Reshaping a Minibinder for a Winged Helix-Turn-Helix Domain

We start with a helical minibinder of 93 residues, set against a winged helix-turn-helix domain-containing protein from Desulfarculaceae. Every structure and every effect on binding here is inferred by computation, not observed.

The target sequence is: MQDTERKEALKRLKQERKEAIKVNAALANQQKKDLGRIKERLAQGPATTLEVAQDLGMPPKEALWYLAAMRKYGMVMEAAKSGDYFTYELVPQDSAAC

The starting binder is: SEELEELLGLYSEEEIEAIKELMELFEEIEVRFKKLLKKAKGKKGKYLKIYMRVFYEIKSEFESDVKNGQFTLEIKEEVLVSLEELQRFLRRF

Predicted complex (target, then binder):
């Protein structure tokens, strides 16, 4: 009885997980929009993670992740600290390599 | 422990290894946060507490994902990116 109920619960979780793994591309489109918003904000000047989150109205953990990913892939870099806290700034675009 | 064993049965061997790796990293970063917070004063302490709150939100979401069978290797990479950035922050704090 209890063993059967646990097995049914576990089976239900496996089904839900299988369906969740097939998450569509909508998340990628939102990430592109968010990246664009962050680039636009940093074009106005350097910002901390918390400033980006506040200015764009996004959760701080999302801003942290975006900035970390952007830094890892060379889109932003660490700038001079704002007091005791470091800021991010855009890496200059190389398309005008005059 | 029996609940944990049944939940881990939802995951591949590679996913289980990733979960263990992340659990170790979460513990390491948490220790570092607590150590720095004991020494931090004034504005540094306030700023550190804000980042520590973000860390716990990431940890809570990870634990929920694992418990609900939602953890994937894609989530591992996402979490690692965030945690590595927090480590960089703490290293320079």
């Amino acid at each position: 009885m209890q063993d059967t109920e646990r097995k049914e619960a576990l089976k239900r979780l496996k089904q839900e997980r299988k369906e969740a793994i097939k998450v569509n591309a909508a998340l990628a489109n939102q990430q592109k929009k968010d990246l664009g918003r962050i680039k636009e904000r940093l074009a106005q000047g350097p910002a901390t993670t918390l400033e980006v989150a506040q200015d764009l109205g996004m959760p701080p953990k999302e801003a942290l992740w975006y900035l970390a990913a952007m830094r890892k892939y060379g889109m932003v870099m660490e700038a001079a600290k704002s007091g005791d806290y470091f800021t991010y700034e855009l890496v200059p675009q190389d398309s005008a390599a005059c | 422990s029996e609940e944990l064993e049944e939940l881990l049965g939802l995951y591949s061997e590679e996913e289980i290894e990733a979960i263990k790796e992340l659990m170790e990293l979460f513990e390491e970063i948490e220790v570092r946060f607590k150590k720095l917070l004991k020494k931090a004063k004034g504005k540094k302490g306030k700023y550190l507490k804000i980042y520590m709150r973000v860390f716990y939100e990431i940890k809570s979401e990870f634990e929920s994902d694992v418990k609900n069978g939602q953890f994937t290797l894609e989530i591992k990479e996402e979490v690692l990116v965030s945690l590595e950035e927090l480590q960089r922050f703490l290293r320079r704090f």

The binder meets the target mainly through its third and fourth helices. On helix 3, Y47, I50 and Y51 gather around target L50, while V54 rests against target K61. On helix 4, V81 lies against target W65, A68 and A69, and E85 pairs with target R71 and hydrogen-bonds to target Y88. The tail reaches target Y85 and F86, and binder E6 and E15 form salt bridges with target R6 and R17. Each new design is compared with the best so far, which we call the parent.

The first design combines N68T and G69A, and the pair is predicted to be beneficial. Binder position 68 only grazes target L13, before and after. In the loop, however, the glycine that brushed target R17 becomes an alanine that lies against target L13 and makes a backbone hydrogen bond to R17. The methyl group may help settle the loop, though the two substitutions are not tested apart. Both are carried forward.

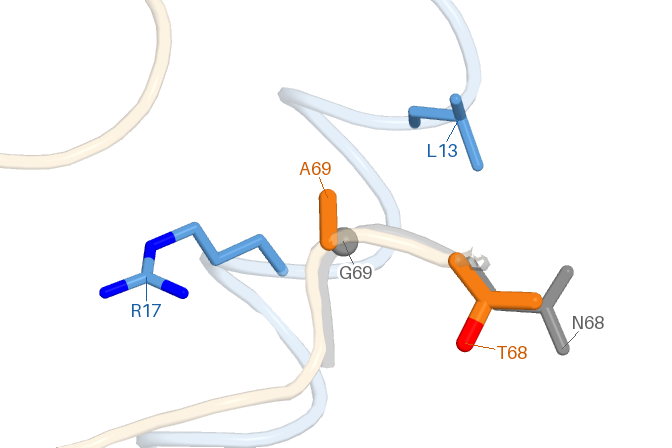
G69A and N68T beside target L13 and R17, with old side chains in gray, new ones in orange and target residues in blue. In every panel, a dashed line is a polar contact in that particular model; the description keeps to bonds found in a majority of the models.

Next comes E78F, which is predicted to be neutral. The binder's glutamate already rests on target W65. Phenylalanine does the same and adds a backbone hydrogen bond, while binder E74 loses its hydrogen bond to target N24. An aromatic partner for the tryptophan brings no net gain, and the parent stays.

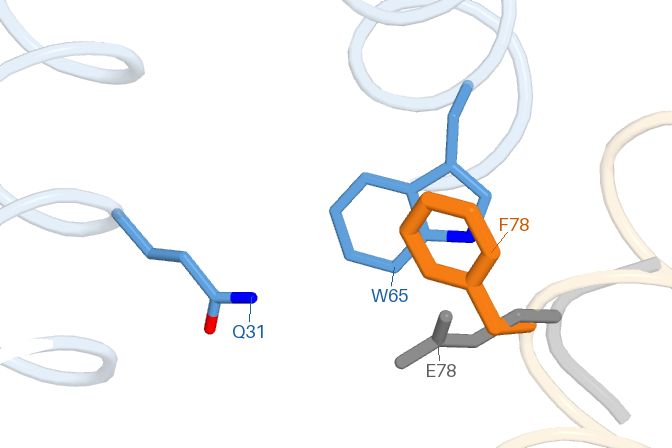
E78F with target Q31 and W65.

With L10G and E85W, predicted affinity is far lower. In the parent, binder L10 touches target K14, and E85 lies against target L64 and A68 while bonding to target R71 and Y88. The new design has no reliable placement on the target, so we cannot read its contacts. Glycine may loosen helix 1, or tryptophan may be too large for a site that held a carboxylate.

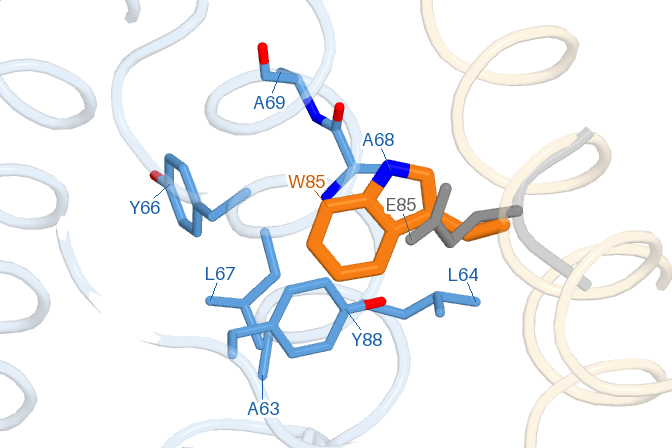
E85W, overlaid on the parent's pose, among target L64, A68, Y88 and their neighbors.

The pair S82K and F89L is strongly disfavored by the calculation. Binder S82 sits just within reach of target K61, L64 and W65, and F89 rests on target F86. Again no dependable pose emerges. A long, positive side chain near target K61 could bring crowding and repulsion, but the leucine may contribute too.

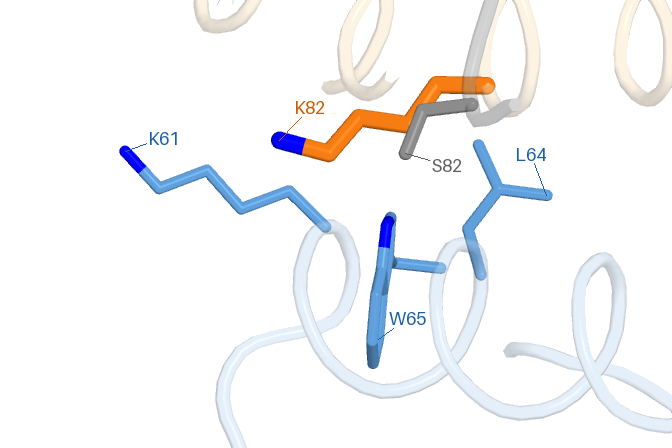
S82K near target K61, L64 and W65.

F89I, on its own, is predicted to stabilize the complex. Isoleucine keeps the contact with target F86, so this position does not need a ring. Binder E85 now also packs against target Y88, although binder R88 gives up its salt bridge to target E78. Perhaps the compact, branched side chain lets helix 4 seat more closely. This design becomes the parent.

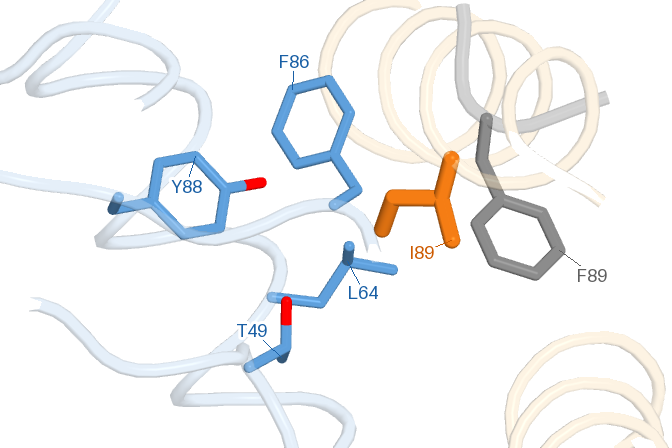
F89I with target T49, L64, F86 and Y88.

We then try V54W with S82M, and the design comes out far behind in the prediction. The binder's valine lay on target P60 and K61, whereas tryptophan reaches target T49 and P60. Methionine at 82 gains a firmer contact with target W65. But binder Y47 and I50 both leave target L50, and Y51 leaves target T49. The large ring may be levering helix 3 off its hydrophobic patch, though the methionine cannot be cleared.

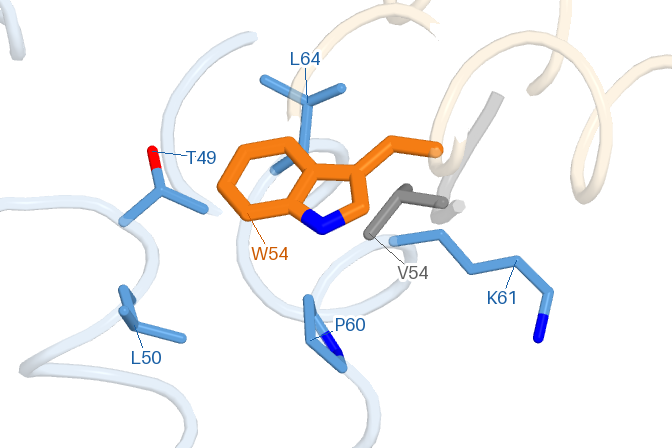
V54W among target T49, L50, P60, K61 and L64.

Together, E57R and I58M are predicted to be deleterious. Methionine touches target K61 as isoleucine did. Binder E57 was only loosely in contact with that lysine, and arginine finds no lasting partner. Turning an acid into a base beside a lysine is a plausible cost, and added packing by binder E61 and S82 does not rescue the design.

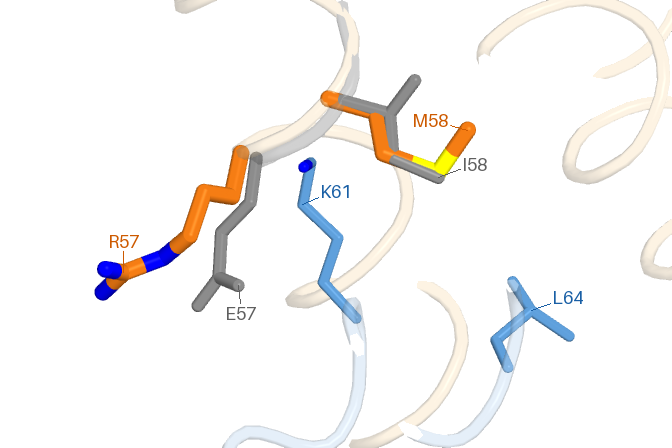
I58M and E57R beside target K61 and L64.

For F71Y with E85A, predicted affinity is lower. The binder's loop loses the backbone hydrogen bond from position 71 to target R17. Alanine at 85 still touches target L64, but the salt bridge to target R71, the hydrogen bond to target Y88 and the packing on target A68 all go. With polar contacts lost in separate regions, either substitution could be responsible.

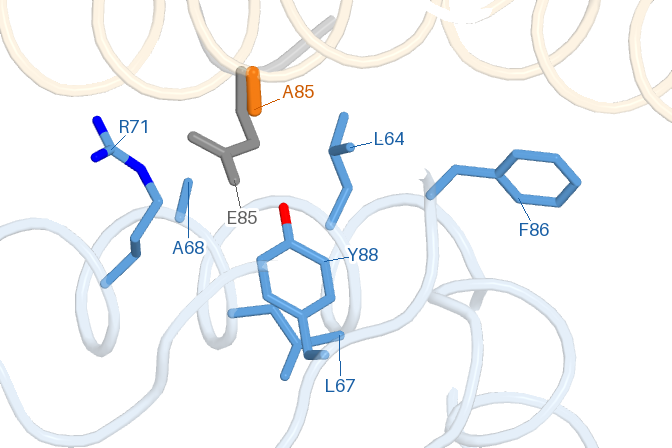
E85A with target L64, A68, R71, Y88 and nearby residues.

V54N alone is predicted to destabilize the complex severely. Asparagine still touches target P60 and even hydrogen-bonds to the backbone of target K61. Yet binder Y47 and Y51 both come away from target L50, and Y51 from target T49 as well. Here we can assign the loss to one position, and it appears that a new hydrogen bond cannot repay the disturbance to the surrounding packing.

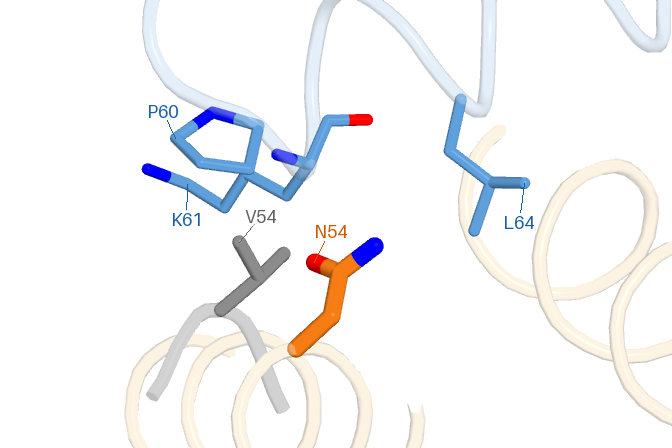
V54N against target P60, K61 and L64.

The calculation heavily disfavors I58R with Q70F. Binder I58 packed against target K61, while arginine only skims K61 and target W65. Phenylalanine at 70 makes a fuller contact with target R17 than glutamine did. The likelier culprit is the arginine, which trades nonpolar packing for a positive charge near a lysine, but the pair leaves that unproven.

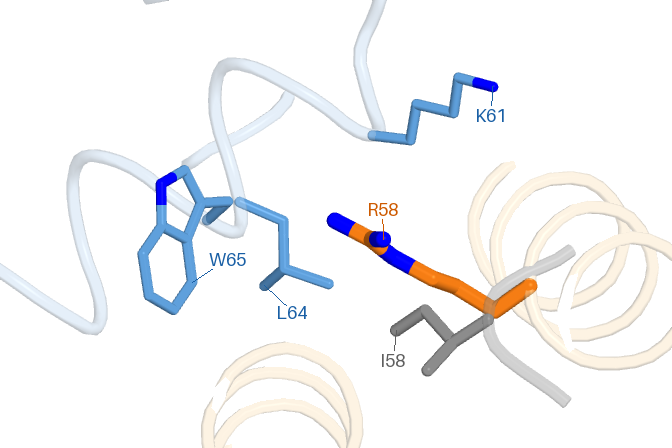
I58R near target K61, L64 and W65.

The design with E78K and F93S comes out ahead in the prediction. Both binder positions keep their partners, lysine on target W65 and serine on target Y85. The gains appear nearby: binder Y51 and I89 now reach Y85, and binder R88 regains its salt bridge to target E78. Removing the terminal ring may make room around the tyrosine, and lysine can sit well on a tryptophan. We cannot divide the credit, and both substitutions enter the parent.

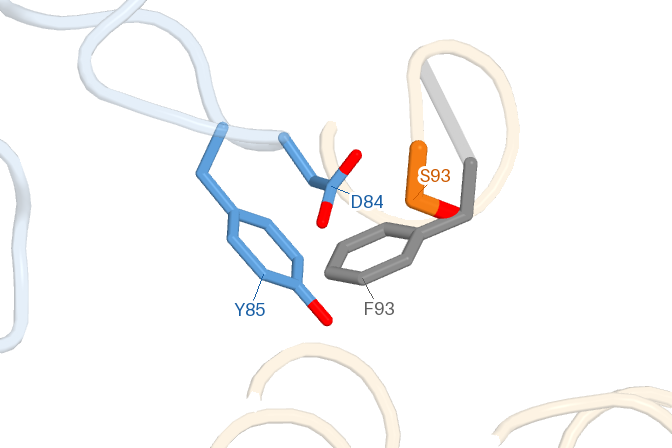
F93S beside target D84 and Y85.

L86F with R88N is predicted to be strongly deleterious. Phenylalanine touches target L64, as the binder's leucine did. Asparagine stays against target R71 and replaces the salt bridge to target E78 with a hydrogen bond. Farther off, binder Y47 leaves target L50 and S93 leaves target Y85. Extra bulk against L64 could be shifting the binder, or the weaker polar contact could matter.

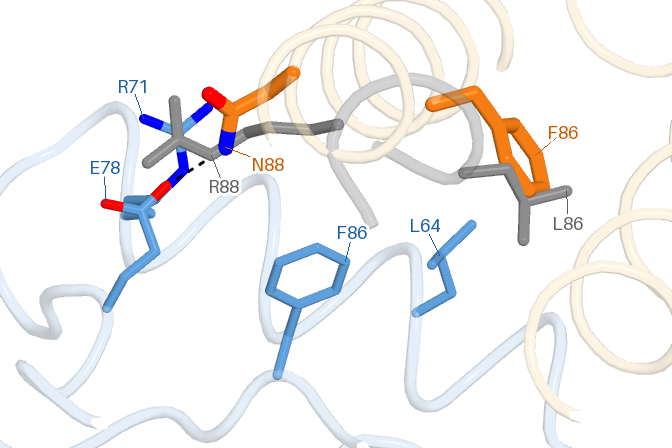
R88N and L86F with target L64, R71, E78 and F86.

The conservative pair K39R and K44R leaves predicted affinity about the same. Binder position 39 has no stable contact with the target in either form. At 44, arginine keeps the packing on target D84 and the backbone hydrogen bond to target Y85, and adds a salt bridge to D84. That bridge may be too exposed to water to be worth much. We keep the parent.

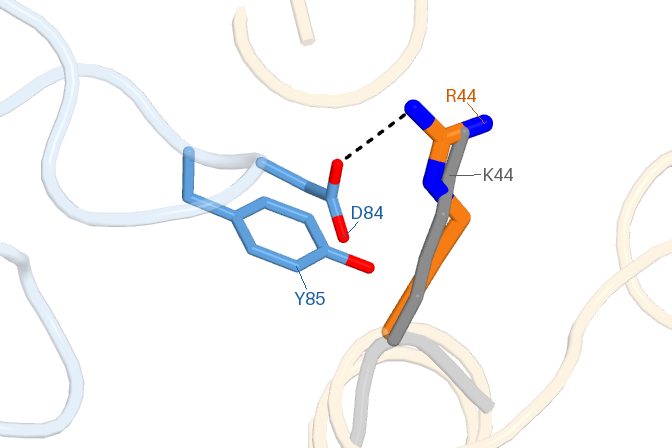
K44R with target D84 and Y85.

Now V54I, a difference of one methylene group, is predicted to destabilize the complex. Isoleucine retains target P60 and K61 and also reaches target L64. Once more, though, binder Y47 and Y51 lose target L50, and S93 loses target Y85. Tryptophan, asparagine and isoleucine all coincide with lost packing on L50, which suggests that valine's particular size and shape let helix 3 lie flush.

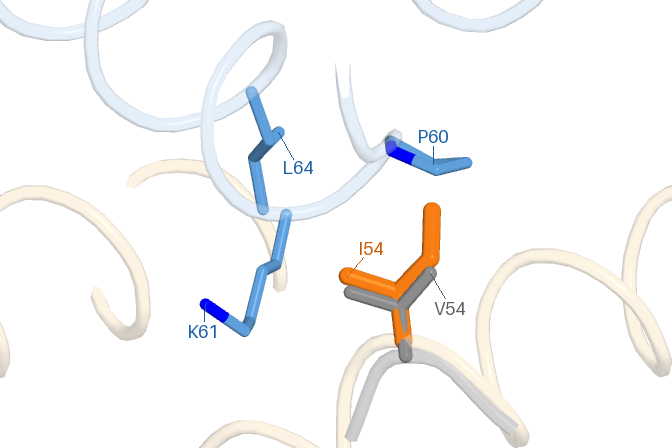
V54I against target P60, K61 and L64.

Near the binder's N-terminus, E2I is predicted to be neutral. Glutamate had no persistent partner, while isoleucine lies against target A9, L10 and L13. The contacts look attractive and do not explain the absence of a gain. The substitution is not kept.

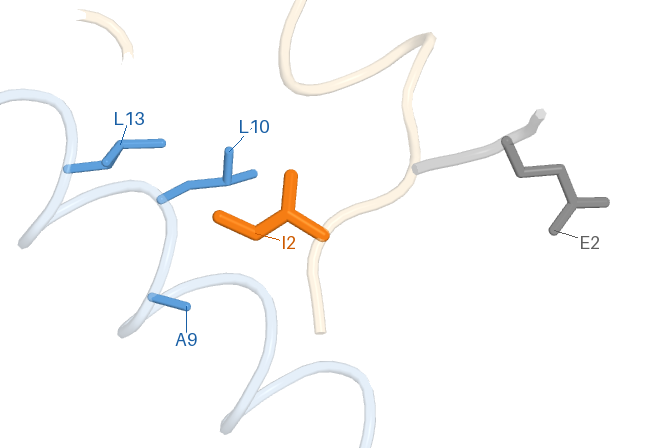
E2I beside target A9, L10 and L13, with the parent overlaid on the new pose.

L10M with R92F is neither favored nor disfavored by the calculation. Binder position 10 loses its packing on target L10 and K14. Position 92 loses its salt bridge to target E78, its packing on target F86 and its backbone hydrogen bond to target K81. Binder R88 moves against F86, which may partly compensate. These contacts near the binder's ends seem dispensable, though the parent stays as it is.

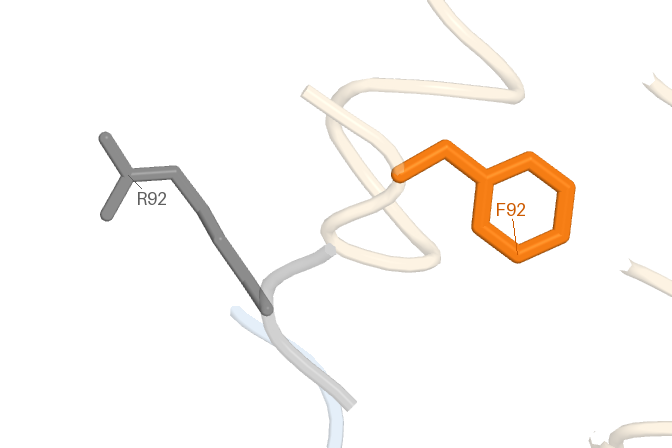
R92F, with the parent overlaid on the new pose and no target residue close enough to be drawn.

R88T makes little difference to predicted affinity. The binder's arginine bridged to target E78 but also sat near the like charge of target R71. Threonine gives up both and touches target F86, so the loss and the relief may cancel. Since that salt bridge can go, L86F becomes the stronger suspect in its earlier pairing with R88N, although threonine is not asparagine. The parent is retained.

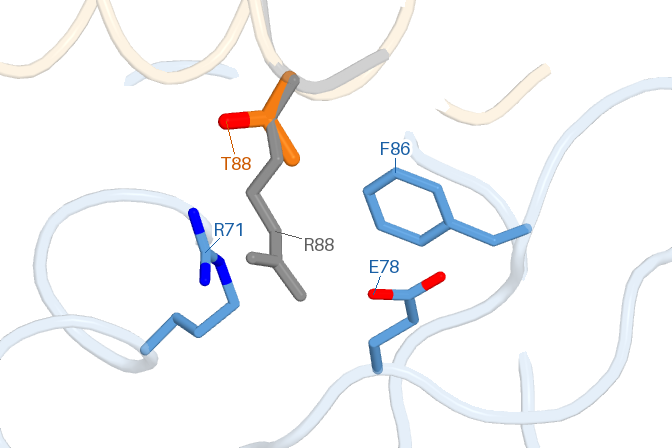
R88T with target R71, E78 and F86.

The design carrying K44E and E85L comes out behind in the prediction. Glutamate at binder 44 keeps the backbone hydrogen bond to target Y85 but places a negative charge beside target D84. Leucine at 85 packs on target L64, L67 and A68, yet cannot bond to target R71 or Y88. Binder I89 also leaves target F86, and R92 switches from target E78 to D84. Both substitutions make a poorer electrostatic match, so either may account for the decline.

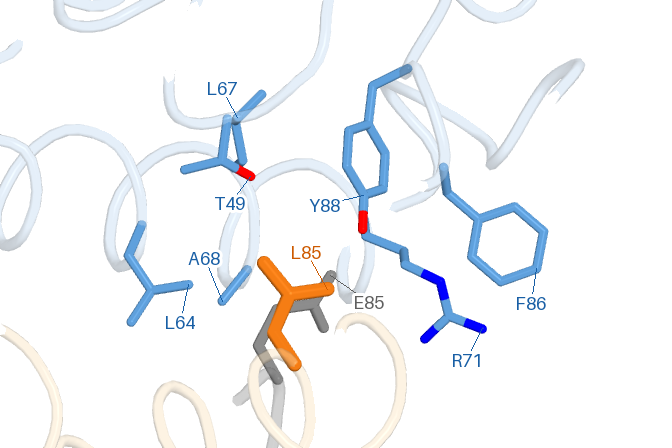
E85L among target L64, L67, A68, R71, Y88 and their neighbors.

The best design overall therefore carries N68T, G69A, F89I, E78K and F93S. It comes out far ahead of the start in the prediction, with a confidently modelled interface.

Its sequence is: SEELEELLGLYSEEEIEAIKELMELFEEIEVRFKKLLKKAKGKKGKYLKIYMRVFYEIKSEFESDVKTAQFTLEIKEKVLVSLEELQRILRRS

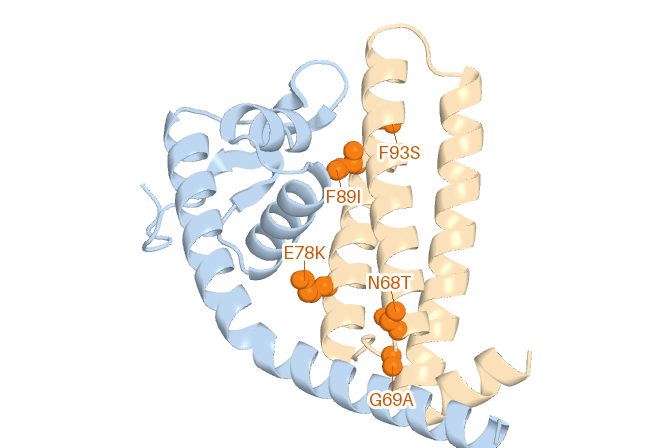
The final complex, with the target in pale blue, the binder in pale orange and the side chains that differ from the start as orange spheres.

So what does this target want? The predictions favor a closely fitted helix 3, with binder Y47, I50 and Y51 on target L50 and valine at 54 against target P60 and K61. Larger or polar replacements for that valine are disfavored. Around target K61, they favor keeping binder I58 nonpolar and S82 small, and avoiding new positive charges at 57, 58 or 82, although that evidence comes from paired substitutions.

On helix 4, the predictions favor isoleucine at 89 against target Y85 and F86, leucine at 86 against target L64, and glutamate at 85 to meet target R71 and Y88. Every design that replaces this glutamate falls behind, though always alongside another change. Lysine at 78 with serine at 93 is favored, as is threonine at 68 with alanine at 69, beside target L13 and R17. Near target D84, a basic residue at binder 44 looks safer than an acid. Binder positions 2, 39, 88 and 92 appear more forgiving. Above all, the predictions favor preserving the fit around target L50 and L64 over adding contacts that disturb it.